# Side-chain replacements in a minibinder against an Hcp1 family effector

The target was an Hcp1 family type VI secretion system effector from Winslowiella.

Target sequence: MNTDIYMKIDNIQGESQDANHKGWIKVSSFNWGATQPANINVGGGGGTGRVQYQDLQVHAEVDKATPAIMRYLSNGKHINKVELSACHASDGQIEYLRITLEEVLITGASYNGTSHTDKIGMSYKFQAAKVGQQYWELMANGGKGPETASGWHIKENRET

Starting binder sequence: DDSEEEEEDEEAVENLELMLRFMMRIVENPGPGSEEKFDMYMQQFEKGLANLKDKDAPEKLEKRLKKIEKQFEKAAKANQ

All structures and binding effects described here were computational predictions, not measurements.

## Leucine in place of Arg25

The variant with leucine in place of Arg25, in the binder's first helix, gained predicted affinity. The arginine had hydrogen-bonded to the backbone of target Ala128 and rested against Ile154. Leucine gave up that bond, kept Ile154 and reached target Arg50, while binder Gln44 gained a hydrogen bond to the target's Leu73 backbone. Removing a positive charge near Arg50 may have helped. This variant became the template, the design on which subsequent replacements were made.

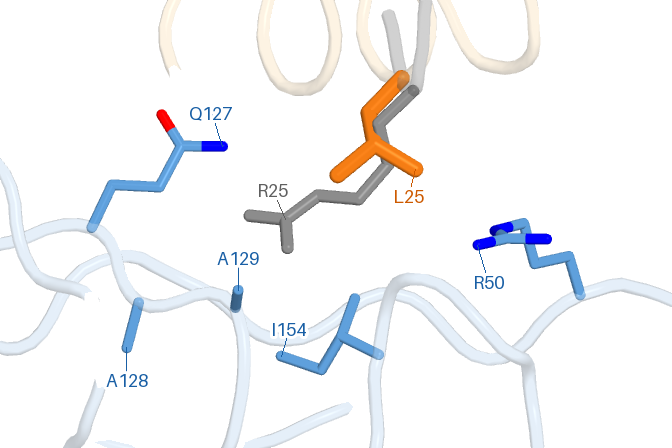
Leucine (orange) in place of Arg25 (gray), with target Arg50, Ala128 and Ile154 in blue. Dashes in these pictures mark polar contacts in a single prediction; the description keeps to bonds found in a majority of the models.

## Methionine in place of Leu18, lysine in place of Glu28

When methionine in place of Leu18 and lysine in place of Glu28 were introduced into the template's first helix, predicted binding was greatly weakened. No reliable complex emerged. Leu18 had fitted against target His78, Glu103 and Leu105, and Glu28 had formed a salt bridge with target Arg50. Charge reversal could have caused repulsion, and flexible methionine could have fitted poorly, but the effects were not separated. Neither replacement was kept.

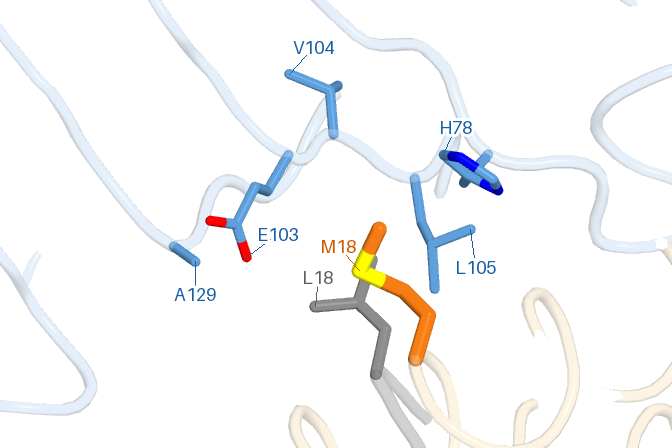
Methionine in place of Leu18, near target His78, Glu103 and Leu105.

## Threonine in place of Asn15, arginine in place of Lys37

When introduced together, threonine in place of Asn15 (first helix) and arginine in place of Lys37 (second helix) improved predicted binding. Threonine preserved asparagine's packing on target Lys77 and His78 and its hydrogen bonds to the His78 side chain and backbone. Arginine retained the salt bridge with target Asp55 but lost lysine's hydrogen bond to Gln127. The new contacts made by binder Leu25 and Gln44 also disappeared, so the contacts did not explain the gain. Both replacements entered the template.

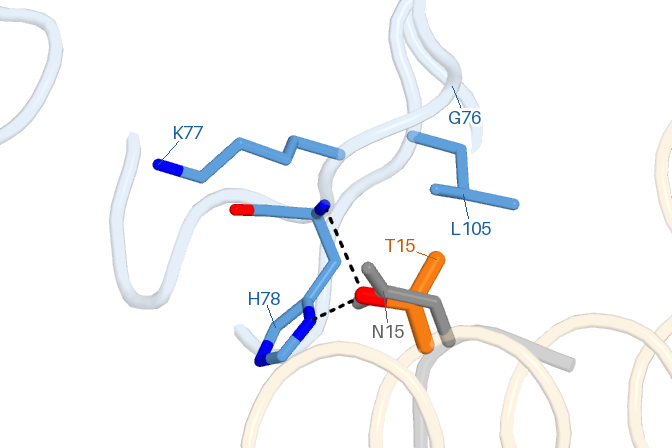
Threonine in place of Asn15, beside target Lys77 and His78.

## Tyrosine in place of Phe22

The modelled interaction suffered severely with tyrosine in place of Phe22. The binder could no longer be placed with confidence. The phenylalanine, in the first helix, had lain across target strand residues Leu105, Gln127, Ala128 and Ala129. Tyrosine adds only a hydroxyl, suggesting that this site lacked room or a hydrogen-bonding partner for it. Phe22 was retained.

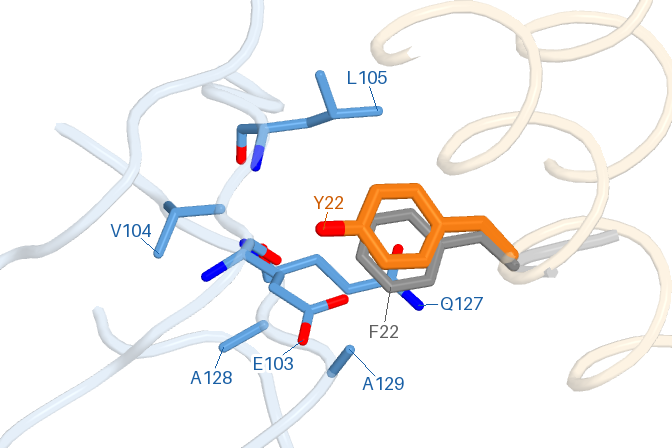
Tyrosine in place of Phe22, superimposed on the template's pose, with target Leu105, Gln127, Ala128 and Ala129.

## Glutamate in place of Gln44

Compared with the template, glutamate in place of Gln44 gave weaker predicted binding. In the template, this second-helix glutamine only grazed target Leu73, and glutamate similarly grazed Ser74 and Gly76. Glutamine had donated hydrogen bonds to this stretch of backbone in earlier models. A carboxylate cannot do so and may have been unfavorable near backbone carbonyls. The replacement was discarded.

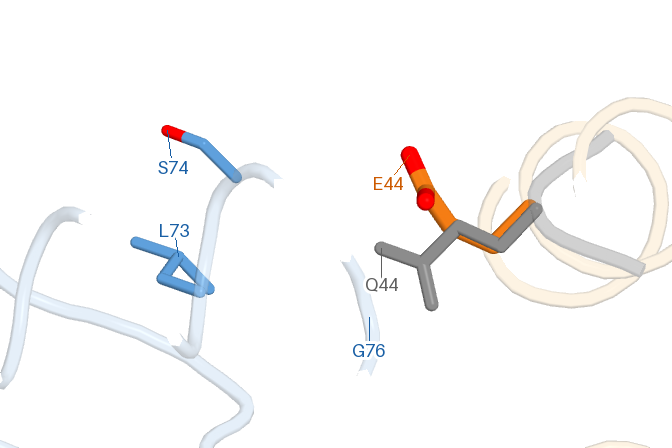
Glutamate in place of Gln44, near target Leu73, Ser74 and Gly76.

## Histidine in place of Arg37, asparagine in place of Tyr41

The variant with histidine in place of Arg37 and asparagine in place of Tyr41 lost much of its predicted affinity. Its binding mode was uncertain. From the second helix, Arg37 had paired with target Asp55, while Tyr41 had covered Leu105 and Gln127 and hydrogen-bonded to the latter. Shorter, mostly neutral histidine would probably have weakened the charge pair, and asparagine offered little nonpolar surface. Either could have been responsible, and the template was unchanged.

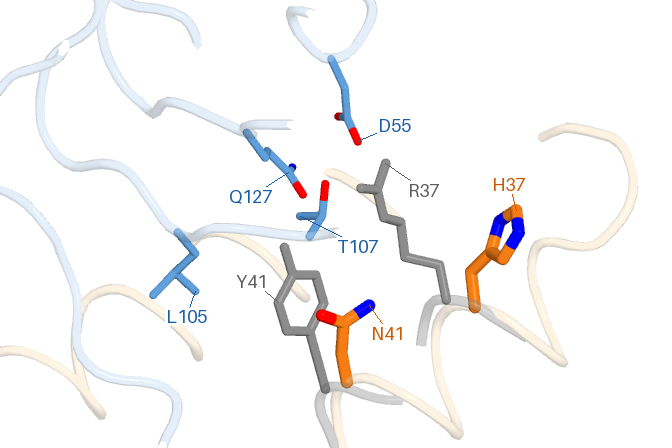
Histidine in place of Arg37 and asparagine in place of Tyr41, superimposed on the template's pose, with target Asp55, Leu105 and Gln127.

## Aspartate in place of Glu28, tyrosine in place of Asn29

When aspartate in place of Glu28 and tyrosine in place of Asn29 were introduced, predicted binding was left essentially unchanged. The shorter acid lost the salt bridge to target Arg50 and merely brushed Asn157 and Arg158. Tyrosine, in the loop after the first helix, kept asparagine's packing on target Arg50 and Gln52 and added a hydrogen bond to Arg50. Loss and gain may have cancelled. The pair was not adopted.

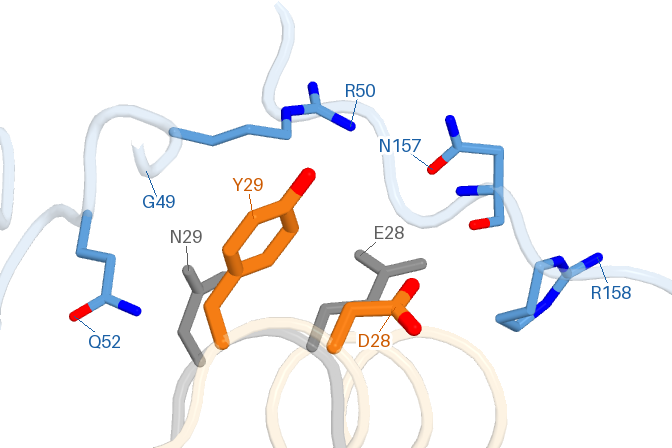
Aspartate in place of Glu28 and tyrosine in place of Asn29, with target Arg50, Gln52, Asn157 and Arg158.

## Lysine in place of Glu11

When introduced into this binder, lysine in place of Glu11 had no appreciable effect on predicted binding. The first-helix glutamate had made only marginal contact with target His78 in the template, whereas lysine packed against it. Tolerance of either charge suggested a peripheral position. Glu11 remained.

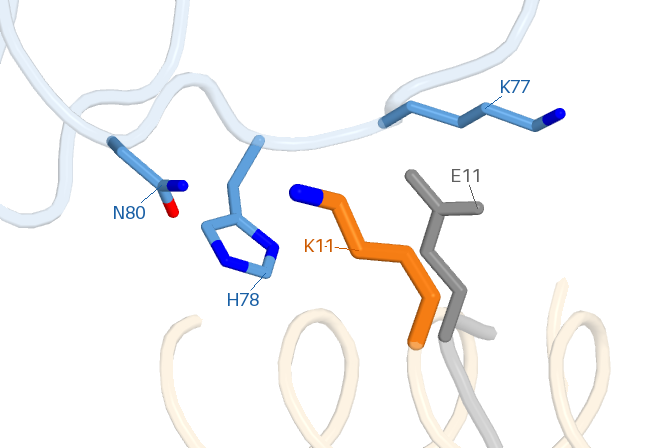
Lysine in place of Glu11, near target Lys77 and His78.

## Alanine in place of Glu14, leucine in place of Phe22

The computed interaction suffered heavily with alanine in place of Glu14 and leucine in place of Phe22. No dependable pose was obtained. Glu14, in the first helix, had scarcely reached target His78, whereas Phe22 had spanned Leu105 and Gln127 through Ala129. Loss of the broad, flat ring was the likelier cause, although it was not isolated. Both replacements were dropped.

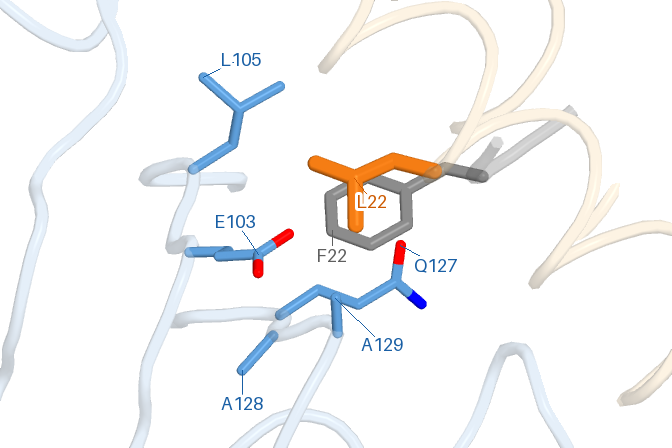
Leucine in place of Phe22, facing target Leu105, Gln127, Ala128 and Ala129.

## Serine in place of Glu14, phenylalanine in place of Leu25

Against the template, serine in place of Glu14 with phenylalanine in place of Leu25 gave weaker predicted binding. Serine stayed at the fringe of target His78, as glutamate had, and phenylalanine met target Ile154, as leucine had. These contacts did not account for the decline, though serine's lower helix propensity or the ring's bulk might have contributed. The template was retained.

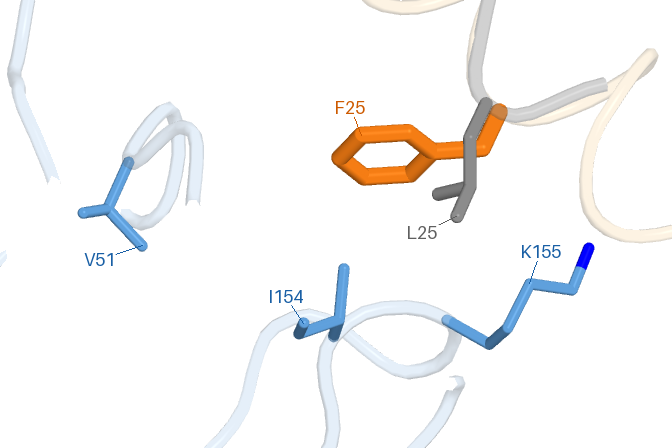
Phenylalanine in place of Leu25, near target Ile154 and Lys155.

## Glutamate in place of Leu25

The variant with glutamate in place of Leu25 kept its predicted affinity. Packing on target Ile154 gave way to glancing contacts with Gln127, Ile154 and Lys155. A hydrophobic side chain thus seemed dispensable here, consistent with leucine's earlier advantage having come from removing arginine's charge near basic target residues. Leu25 stayed in the template.

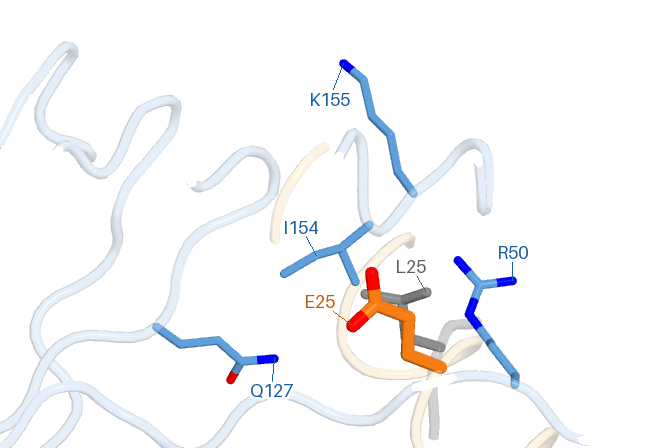
Glutamate in place of Leu25, among target Arg50, Gln127, Ile154 and Lys155.

## Aspartate in place of Arg21, leucine in place of Phe22

When aspartate in place of Arg21 and leucine in place of Phe22 were introduced, predicted binding was sharply weakened. The model gave no trustworthy arrangement of the chains. Arg21, in the first helix, had formed a salt bridge with target Glu103 while lying against the like-charged Lys155. Aspartate would have been expected to repel Glu103, but leucine at position 22 had already accompanied a similar loss and might have sufficed. Neither was carried forward.

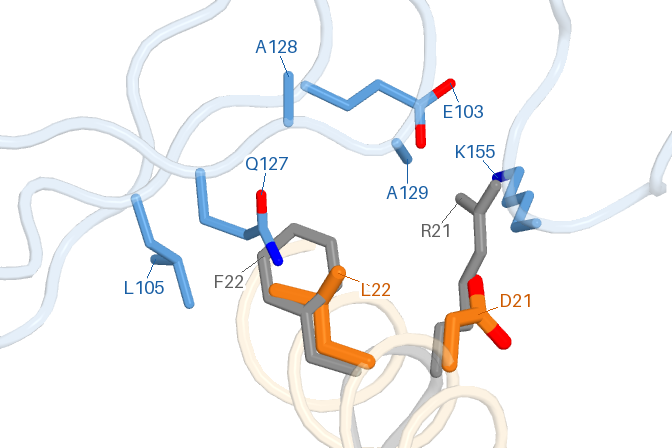
Aspartate in place of Arg21 and leucine in place of Phe22, with target Glu103, Leu105, Ala129 and Lys155.

## Lysine in place of Arg21, phenylalanine in place of Tyr41

When introduced together, lysine in place of Arg21 and phenylalanine in place of Tyr41 had little or no effect on predicted binding. Lysine kept the salt bridge to target Glu103 and the packing on Lys155, without the close approach of positive charges. Phenylalanine still covered target Leu105 but lost contact with Gln127, including the hydrogen bond. Either both changes were minor or they offset each other. The template was unchanged.

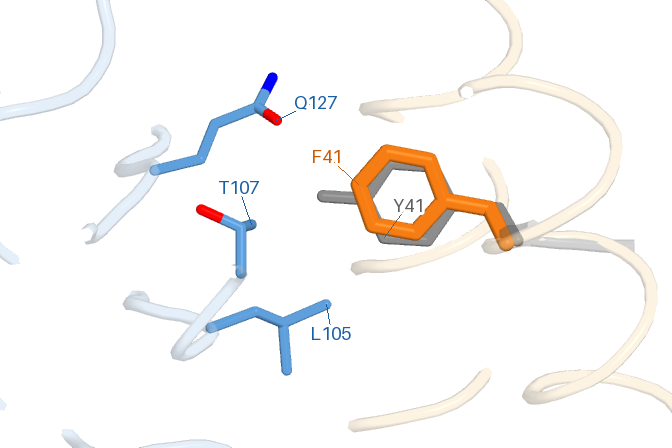
Phenylalanine in place of Tyr41, with target Leu105, Thr107 and Gln127.

## Lysine in place of Glu14, isoleucine in place of Leu18

The modelled interaction benefited from lysine in place of Glu14 and isoleucine in place of Leu18. Lysine packed against target His78, which glutamate had only skimmed. Isoleucine, one helical turn along, retained leucine's contacts with target His78, Glu103 and Leu105. Fuller coverage of His78 or a better-fitting branched side chain could have explained the gain. Both replacements joined the template.

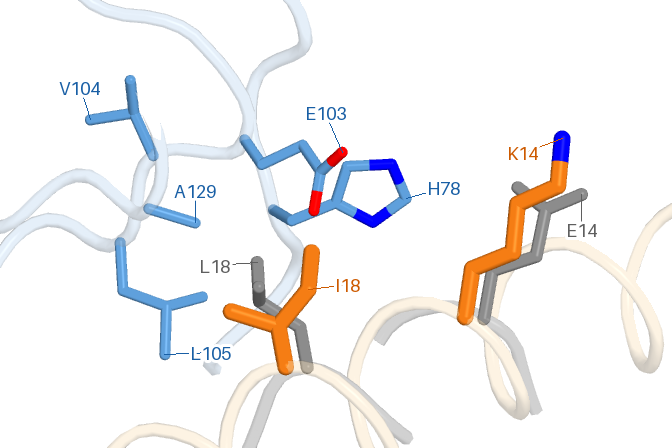
Lysine in place of Glu14 and isoleucine in place of Leu18, with target His78, Glu103 and Leu105.

## Lysine in place of Arg21, asparagine in place of Gly48

Relative to the updated template, lysine in place of Arg21 with asparagine in place of Gly48 gave stronger predicted binding. Lysine preserved the salt bridge to target Glu103 and drew clear of Lys155, which now contacted binder Met24 and Leu25 and formed a salt bridge with binder Glu28. In the second helix, asparagine hydrogen-bonded to the backbone of target Asn75, where glycine had made no lasting contact. Binder Tyr41 lost its packing on target Gln127. Reduced repulsion and the added bonds may both have helped, and the pair was carried forward.

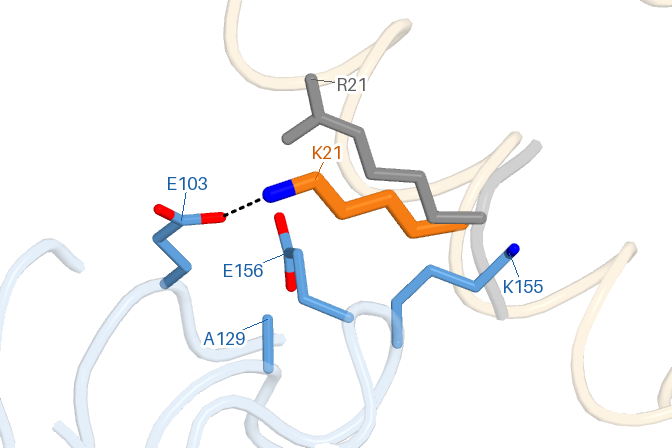
Lysine in place of Arg21, with target Glu103 and Lys155.

## Isoleucine in place of Ala12, methionine in place of Leu25

The variant with isoleucine in place of Ala12 and methionine in place of Leu25 kept about the same predicted affinity. Neither residue at first-helix position 12 engaged the target steadily, and methionine reproduced leucine's packing on target Ile154 and Lys155. Elsewhere, binder Lys21 and Tyr41 regained packing, while Met24 lost its contact and Gln44 and Lys47 lost hydrogen bonds to the target backbone. These shifts apparently balanced, and the pair was not adopted.

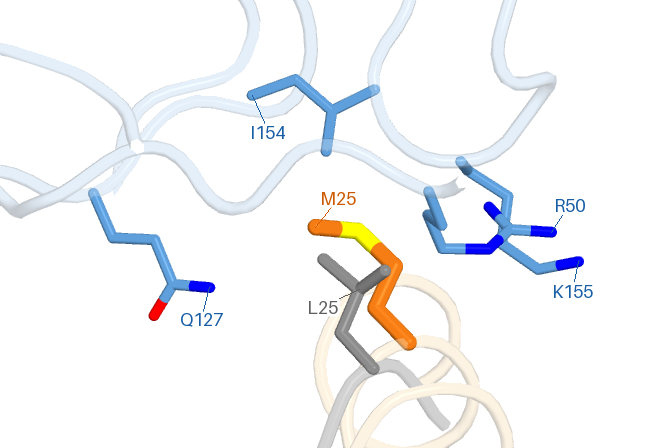
Methionine in place of Leu25, beside target Ile154 and Lys155.

## Final design and preferences of the target

The best design carried Lys14, Thr15, Ile18, Lys21, Leu25, Arg37 and Asn48. It was predicted to bind far better than the starting binder, with a confidently modelled interface.

Final binder sequence: DDSEEEEEDEEAVKTLEIMLKFMMLIVENPGPGSEERFDMYMQQFEKNLANLKDKDAPEKLEKRLKKIEKQFEKAAKANQ

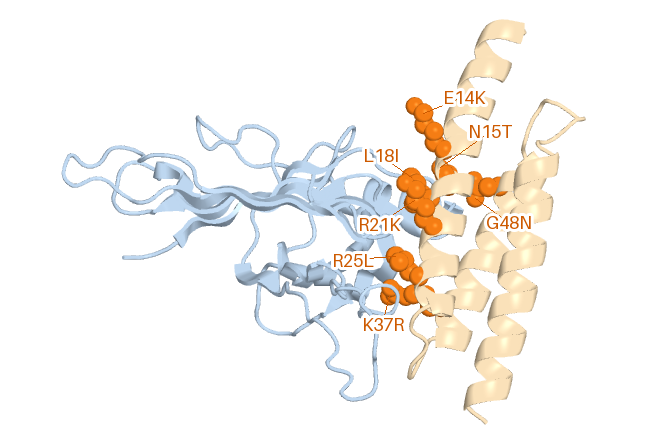
The final complex, with the target pale blue, the binder pale orange and the side chains that differ from the start as orange spheres.

The predictions favored a nonpolar center over target Leu105, formed by phenylalanine at binder position 22, a branched aliphatic residue at 18 and an aromatic ring at 41. Around it they favored complementary charges: lysine at 21 for target Glu103, arginine or lysine at 37 for Asp55, and glutamate at 28 for Arg50 and Lys155. At the edges, binder Lys14 and Thr15 engaged target His78, while hydrogen-bond donors at 44, 47 and 48 met the target backbone from Ser74 to Gly76. Position 25 accepted leucine, methionine or glutamate, and positions 11 and 12 appeared permissive.

The predictions most clearly disfavored tyrosine at binder position 22, and also argued against glutamate at 44 and arginine at 25. Leucine at 22, charge reversal at 21 or 28, methionine at 18, phenylalanine at 25 and shorter side chains at 37 and 41 were suspect as well, although each was tested only alongside another replacement.